Interviewer: The target is immunity protein 10 of a polymorphic toxin system from Gallaecimonas pentaromativorans: MVGIKDFKIEKKADAGRVRVECSYTSEMLGQKIKHQITVSEVMFNKGFSLIGDMLDKHTGAFDFIEDGVEFLVDYGGPDYQPVVNILVVKGEEVASLAIPEDECRAFLATLNL

The starting design is an 84-residue minibinder: SREYERVLKLLEEAMEINAPKGVRKGLIIQAVEVQARFDPEVGELFDGVNLDDFSKDQLKQIIDYLMNLLRIMIRYFERKAAQQ

Folding the sequences together gives this model.
């Protein structure tokens, strides 16, 4: 997450679920990253509404479970580049996203929650 | 669980004392190894990365990121323990 360039985030439908895809270049690490999470519509709506609330308060962490899937969020990272970190855990399967705050706010503004 | 908490404490202590590059590099390697067992995407982010290429301040940026992820993972394991 150091030196993010060309960040993109997109919401897509995936067989009755919601997939959130992120891609970016880590300038410092020289890596092109493509990560995604796929969650139920209920989990998406609840999770991203809570992220919106968290950003409005400039602090926080939360987690919840829906149908055996865990959604965990932390707002933090280095002081100069705040990041929303999302972790989705289903059994032993783990998927994660790291979204710069400004990009997360822009993404939320495109949503009807 | 206890391993994640120990690594987090080592990283926090290193930042508090402004540890030199060598200590930072060693702790980053350890933190990535532990986290990659749980989230392979962390391992992928560092695949082929040479930590010798980074300044002390750049290594701090990496440590800050890894510490944040460790806190999420610790919270996950604490939640799982409470469910049992």
């Amino acid at each position: 997450m150091v030196g993010i360039k060309d960040f993109k985030i997109e919401k897509k439908a995936d067989a009755g679920r919601v997939r959130v895809e992120c891609s970016y270049t880590s300038e410092m690490l020289g890596q092109k990253i493509k990560h995604q999470i796929t969650v139920s519509e209920v989990m998406f709506n609840k999770g991203f509404s809570l992220i919106g609330d968290m950003l409005d308060k400039h602090t926080g962490a939360f987690d919840f479970i829906e149908d055996g899937v865990e959604f965990l969020v932390d707002y933090g990272g280095p002081d100069y580049q705040p990041v929303v970190n999302i972790l989705v855990v289903k059994g032993e399967e783990v998927a994660s996203l790291a979204i710069p705050e400004d990009e997360c706010r822009a993404f939320l503004a495109t949503l009807n929650l | 669980s206890r391993e994640y908490e120990r690594v987090l404490k080592l990283l926090e202590e290193a930042m508090e004392i402004n540890a030199p590059k060598g200590v930072r590099k060693g702790l980053i390697i350890q933190a990535v190894e532990v986290q990659a067992r749980f989230d392979p995407e962390v391992g992928e982010l560092f695949d082929g990365v040479n930590l010798d290429d980074f300044s002390k301040d750049q290594l701090k940026q990496i440590i800050d990121y890894l510490m944040n992820l460790l806190r999420i993972m610790i919270r996950y394991f604490e939640r799982k323990a409470a469910q049992q």

Where do they meet?

Designer: On several target strands and their neighboring loops. The binder's fourth helix runs from target M28 past P78 toward D63 and E70, while earlier helices and loops meet target L29, I33 and V94. Every structure and binding effect here is a computer prediction, with nothing measured. Each step mutates the reference, meaning the best design so far.

Interviewer: Binder F46, in helix 3, rests against target L29. What does F46Y do?

Designer: It ranks about the same. Tyrosine keeps that contact, though binder E41 loses a backbone hydrogen bond to target S96. The shared ring probably does the packing, with no apparent benefit from the hydroxyl. We keep phenylalanine.

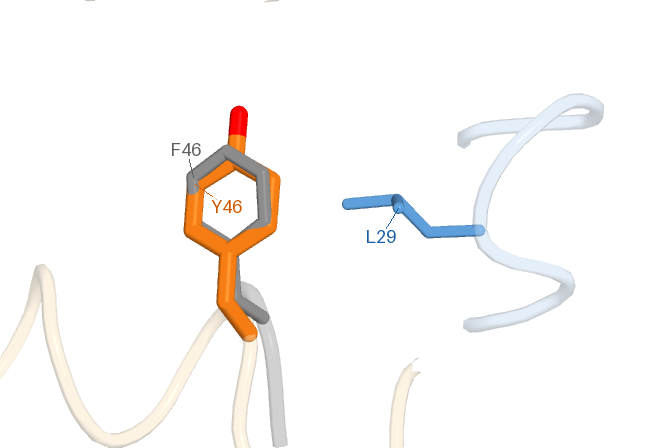
F46Y beside target L29, with the old side chain gray, the new one orange and the target's residues blue. In every panel, a dashed line is a polar contact in that particular model; some don't hold up in repeat predictions, and the text doesn't count them.

Interviewer: Binder V49 touches the same leucine from a loop. How about V49A?

Designer: The modelled interaction gets weaker. Alanine hardly reaches target L29, suggesting that valine's branches are needed to cover this hydrophobic spot.

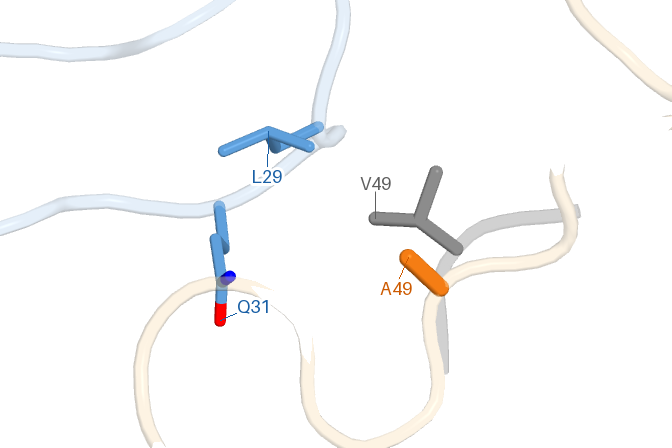
V49A with target L29 and Q31.

Interviewer: In helix 4, binder I62 lies against target M28. And I62S?

Designer: Predicted affinity decreases. Serine only grazes M28, and binder F46 and D47 lose their contacts with target L29 and Q31. Isoleucine's nonpolar bulk may seat this whole region.

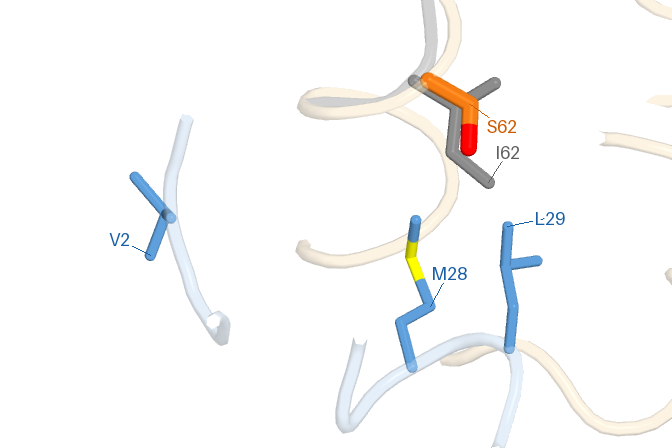
I62S with target V2, M28 and L29.

Interviewer: Binder R75, along the same helix, forms salt bridges with target D63 and D74 and hydrogen bonds to the backbone of target F62 and V73. What follows from R75G?

Designer: It ranks far worse, and the complex has no reliable predicted arrangement. Glycine can supply none of those interactions and tends to destabilize helices, so both effects could contribute.

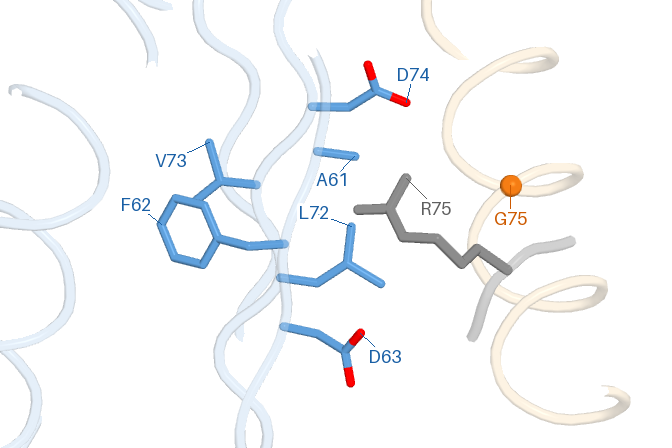
R75G with target A61, F62, D63, L72, V73 and D74.

Interviewer: What about Q61M, where the binder's helix 4 glutamine leans on target Y80?

Designer: Predicted binding is essentially unchanged, so glutamine stays. Methionine touches target M28 as well as Y80. Binder D64 also gains a hydrogen bond to Y80, and binder I72 reaches target V73, but extra contacts need not improve a ranking.

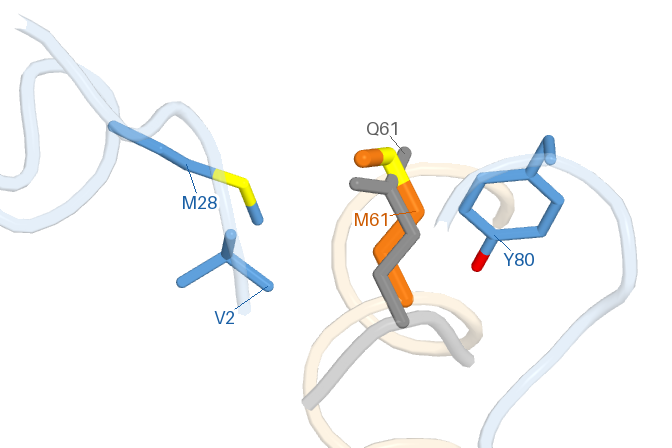
Q61M with target V2, M28 and Y80.

Interviewer: Binder L45, in helix 3, contacts target L29 and I33. How does L45V fare?

Designer: It is predicted to bind more tightly and becomes the reference. Valine keeps only I33, while the same binder D64 and I72 contacts appear as with Q61M. Since they brought no gain there, they are an incomplete explanation. Perhaps the shorter side chain lets the surfaces settle together.

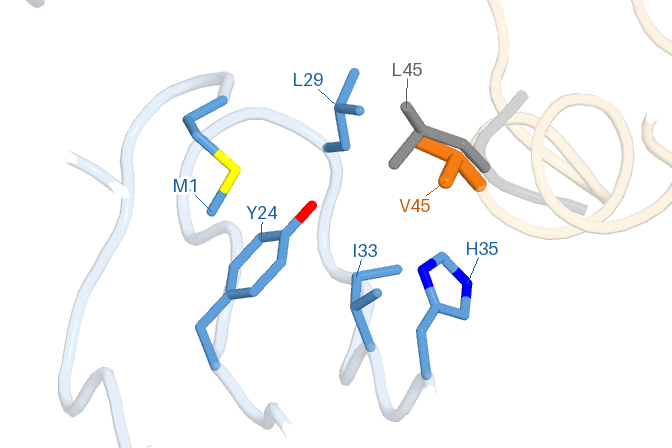
L45V with target M1, Y24, L29, I33 and H35.

Interviewer: In this reference, binder Q61 touches target M28 and Y80. What happens with Q61E?

Designer: That is predicted to impair binding. Glutamate touches target V2 and hydrogen-bonds to Y80, but binder D64 loses target P78 and Y80, and binder N68 loses its bond to the target's G77 backbone. As neutral methionine is tolerated, the charge may be the trouble, perhaps competing with D64.

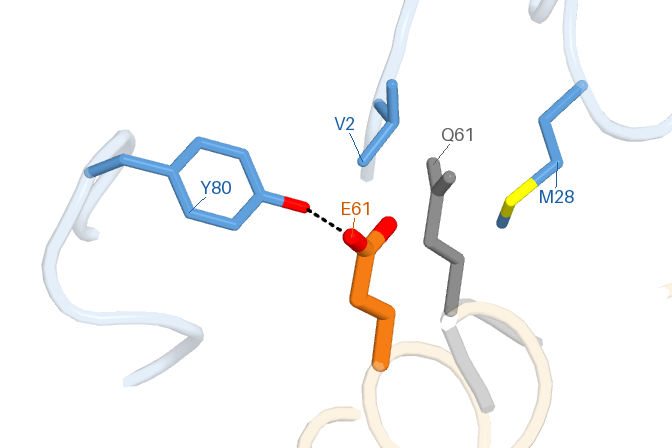
Q61E with target V2, M28 and Y80.

Interviewer: Binder L69, also in helix 4, just brushes target N85. Does L69I matter?

Designer: The ranking hardly moves, and leucine stays. Isoleucine makes no consistent target contact. The bond from binder N68 to target G77 disappears, as does binder I72's contact with target V73, at no evident cost.

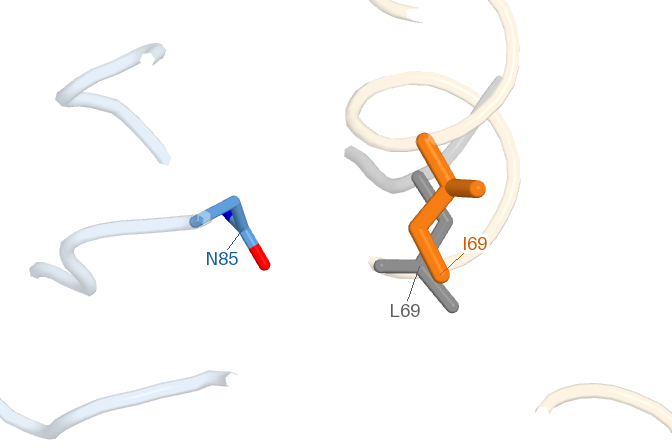
L69I with target N85.

Interviewer: The backbone of binder D47, in a loop, hydrogen-bonds to target Q31. What does D47P give?

Designer: A much weaker modelled interaction, with no dependable placement of the binder. Proline lacks an amide hydrogen and restricts backbone shape, so it may break that bond or distort the loop. This says little about aspartate's own side chain.

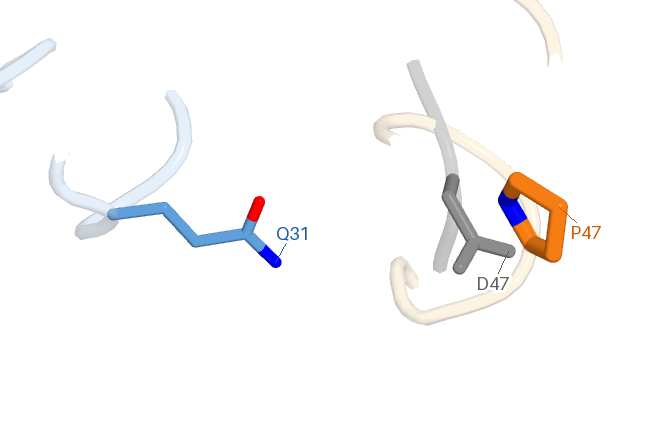
D47P with target Q31.

Interviewer: Binder I62 now sits against both target M28 and L29. How about I62E?

Designer: Predicted affinity decreases sharply. Glutamate scarcely meets M28, while binder V45 and F46 come away from target I33 and L29. Burying a carboxylate among these hydrophobic residues is probably costly.

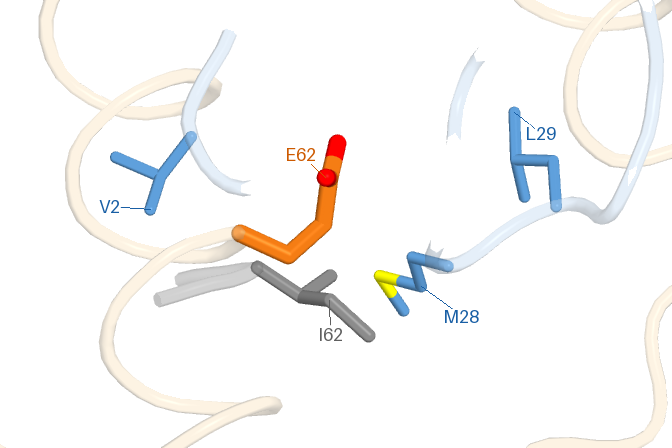
I62E with target V2, M28 and L29.

Interviewer: Binder R79, late in helix 4, lies against target D63 and I65 and forms salt bridges with D63 and E70. And R79E?

Designer: It is predicted to bind far more weakly. Glutamate puts negative charge beside both target acids, so repulsion likely replaces attraction. Binder Q61 picks up target V2, but binder E41 loses its bonds to target S96, and binder Y65 leaves target M1.

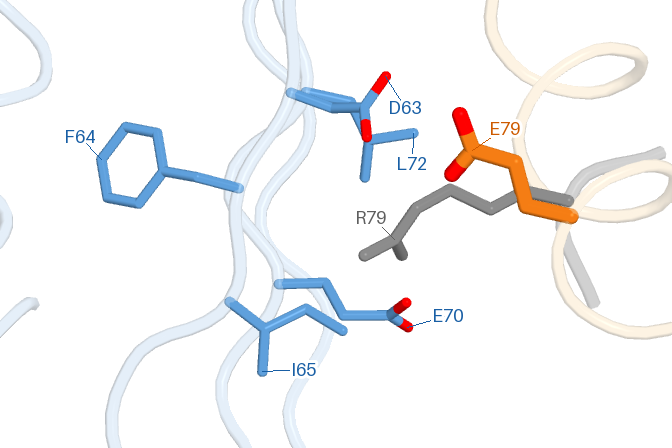
R79E with target D63, F64, I65, E70 and L72.

Interviewer: Back at binder I62, against target M28 and L29, what does I62R do?

Designer: It ranks far worse. Arginine still contacts M28, and binder Q61 gains target V2, but binder F38, V45 and F46 lose target L87, I33 and L29, respectively. Serine and both charges all fare poorly, pointing to a need for hydrophobic packing.

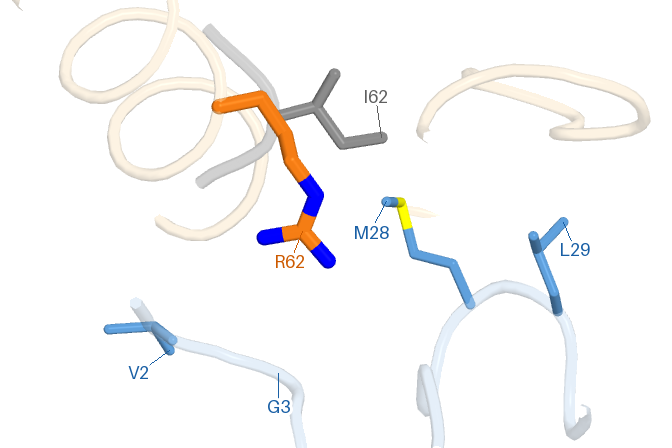
I62R with target V2, G3, M28 and L29.

Interviewer: Binder D64, in helix 4, rests on target P78 and hydrogen-bonds to Y80. What about D64E?

Designer: The modelled interaction gets weaker. Glutamate only skims target G77 and P78, without the Y80 bond, and binder I72 loses target V73. The charge is the same, so the extra methylene probably misplaces the carboxylate.

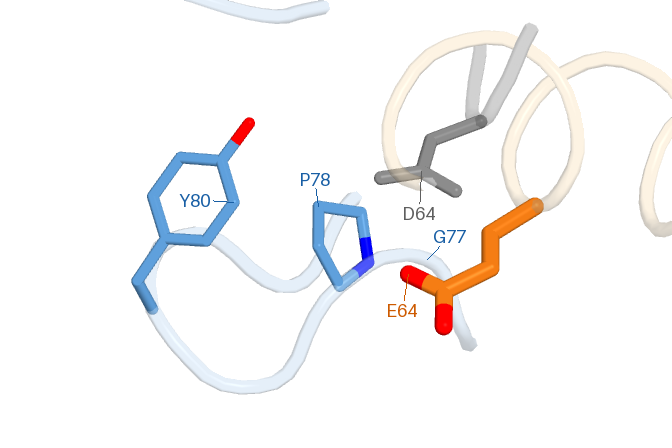
D64E with target G77, P78 and Y80.

Interviewer: Binder D39, in a loop, touches target V94 and hydrogen-bonds to S96. How does D39R compare?

Designer: Predicted affinity decreases. Arginine keeps both contacts, and binder D64, M73 and R75 gain packing against target Y80, L87 and A61, respectively. However, binder F38 loses L87 and binder E41 loses its bond to the S96 backbone. The added length or reversed charge may unsettle those neighbors.

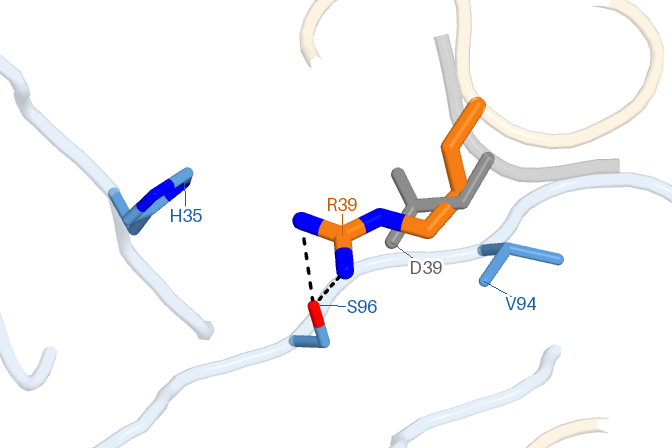
D39R with target H35, V94 and S96.

Interviewer: Binder L69 still only grazes target N85. What comes of L69V?

Designer: It is predicted to improve binding, so it joins L45V in the reference. Valine has no lasting target contact, leaving the gain unexplained by the interface. Since isoleucine makes no difference, smaller size might matter, perhaps through the binder's internal packing.

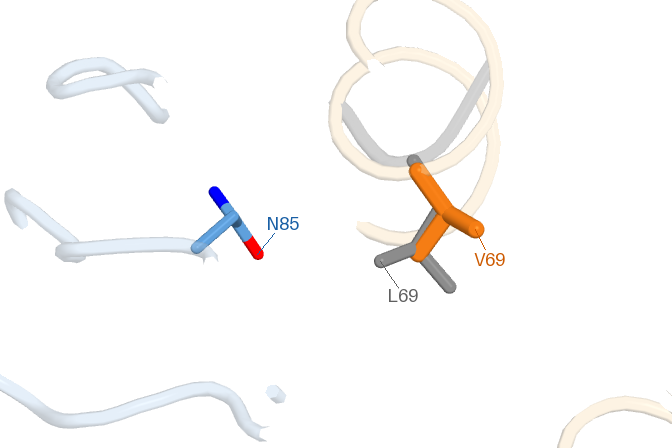
L69V with target N85.

Interviewer: Binder F38, in helix 2, covers target L87 and V94. And F38M?

Designer: The modelled interaction gets much weaker. Methionine holds V94 but loses L87. A broad, rigid ring seems to span the pair in a way this flexible chain cannot.

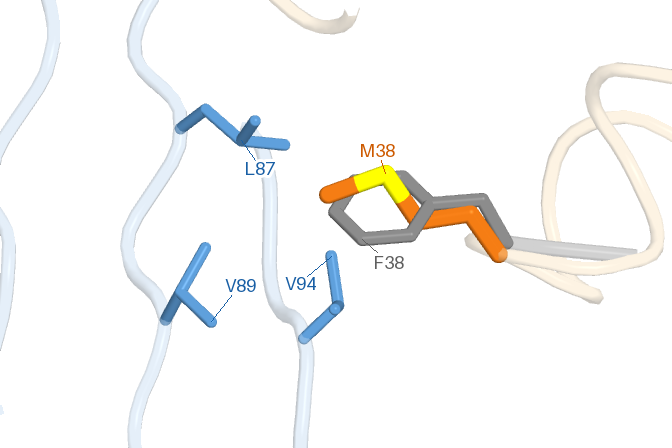
F38M with target L87, V89 and V94.

Interviewer: Binder Q61 now makes only glancing contact with target V2, M28 and Y80. What does Q61M do in this background?

Designer: Predicted affinity holds about level, and we retain glutamine. Methionine nestles against all three, but extra packing here again seems to count for little.

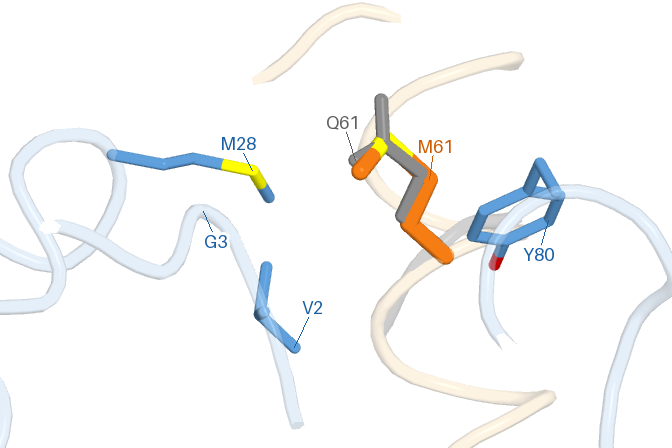
Q61M with target V2, G3, M28 and Y80.

Interviewer: What about D39N, at the binder aspartate that meets target V94 and S96?

Designer: It ranks worse. Asparagine preserves both the packing and the hydrogen bond, so the contacts offer no explanation. Both it and arginine remove the negative charge, which suggests that charge is useful.

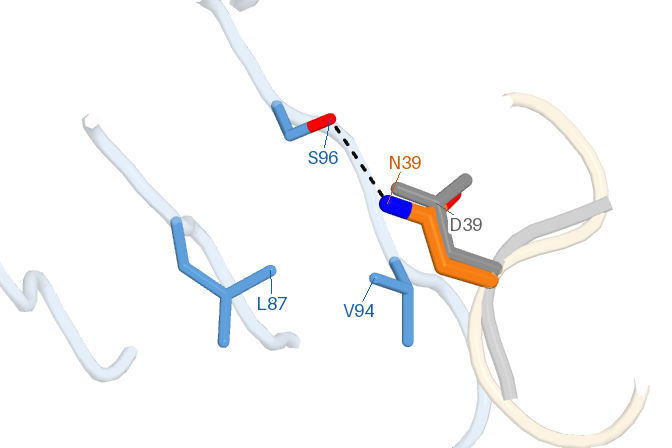
D39N with target L87, V94 and S96.

Interviewer: Which design comes out best overall?

Designer: L45V+L69V, which ranks far better than the start and has a confidently predicted interface: SREYERVLKLLEEAMEINAPKGVRKGLIIQAVEVQARFDPEVGEVFDGVNLDDFSKDQLKQIIDYLMNVLRIMIRYFERKAAQQ

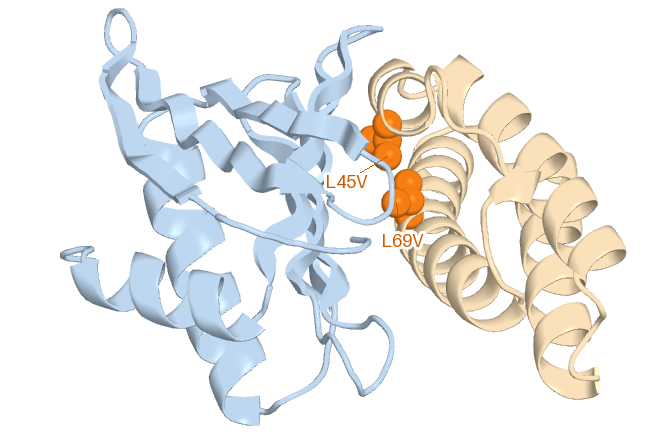
The whole final complex, with the target pale blue, the binder pale orange and the side chains that differ from the start as orange spheres.

Interviewer: So what does this target want from a binder?

Designer: The predictions favor arginines at binder positions 75 and 79, facing the target's acidic D63, E70 and D74. They favor hydrophobic cover for target M28 and L29 from binder I62, V49 and an aromatic ring at 46, plus phenylalanine at 38 across target L87 and V94. Binder I72 and Y76 also lie on the target's strands, though no step tests them.

Aspartate is preferred at binder 39, by target S96, and at binder 64, by target Y80. Valine beats leucine at binder 45 and 69, while 61 accepts glutamine or methionine.

The predictions argue against polar or charged side chains at binder 62, glutamate at 61, 64 or 79, glycine at 75, alanine at 49, methionine at 38, and proline at 47, where the backbone bonds to target Q31.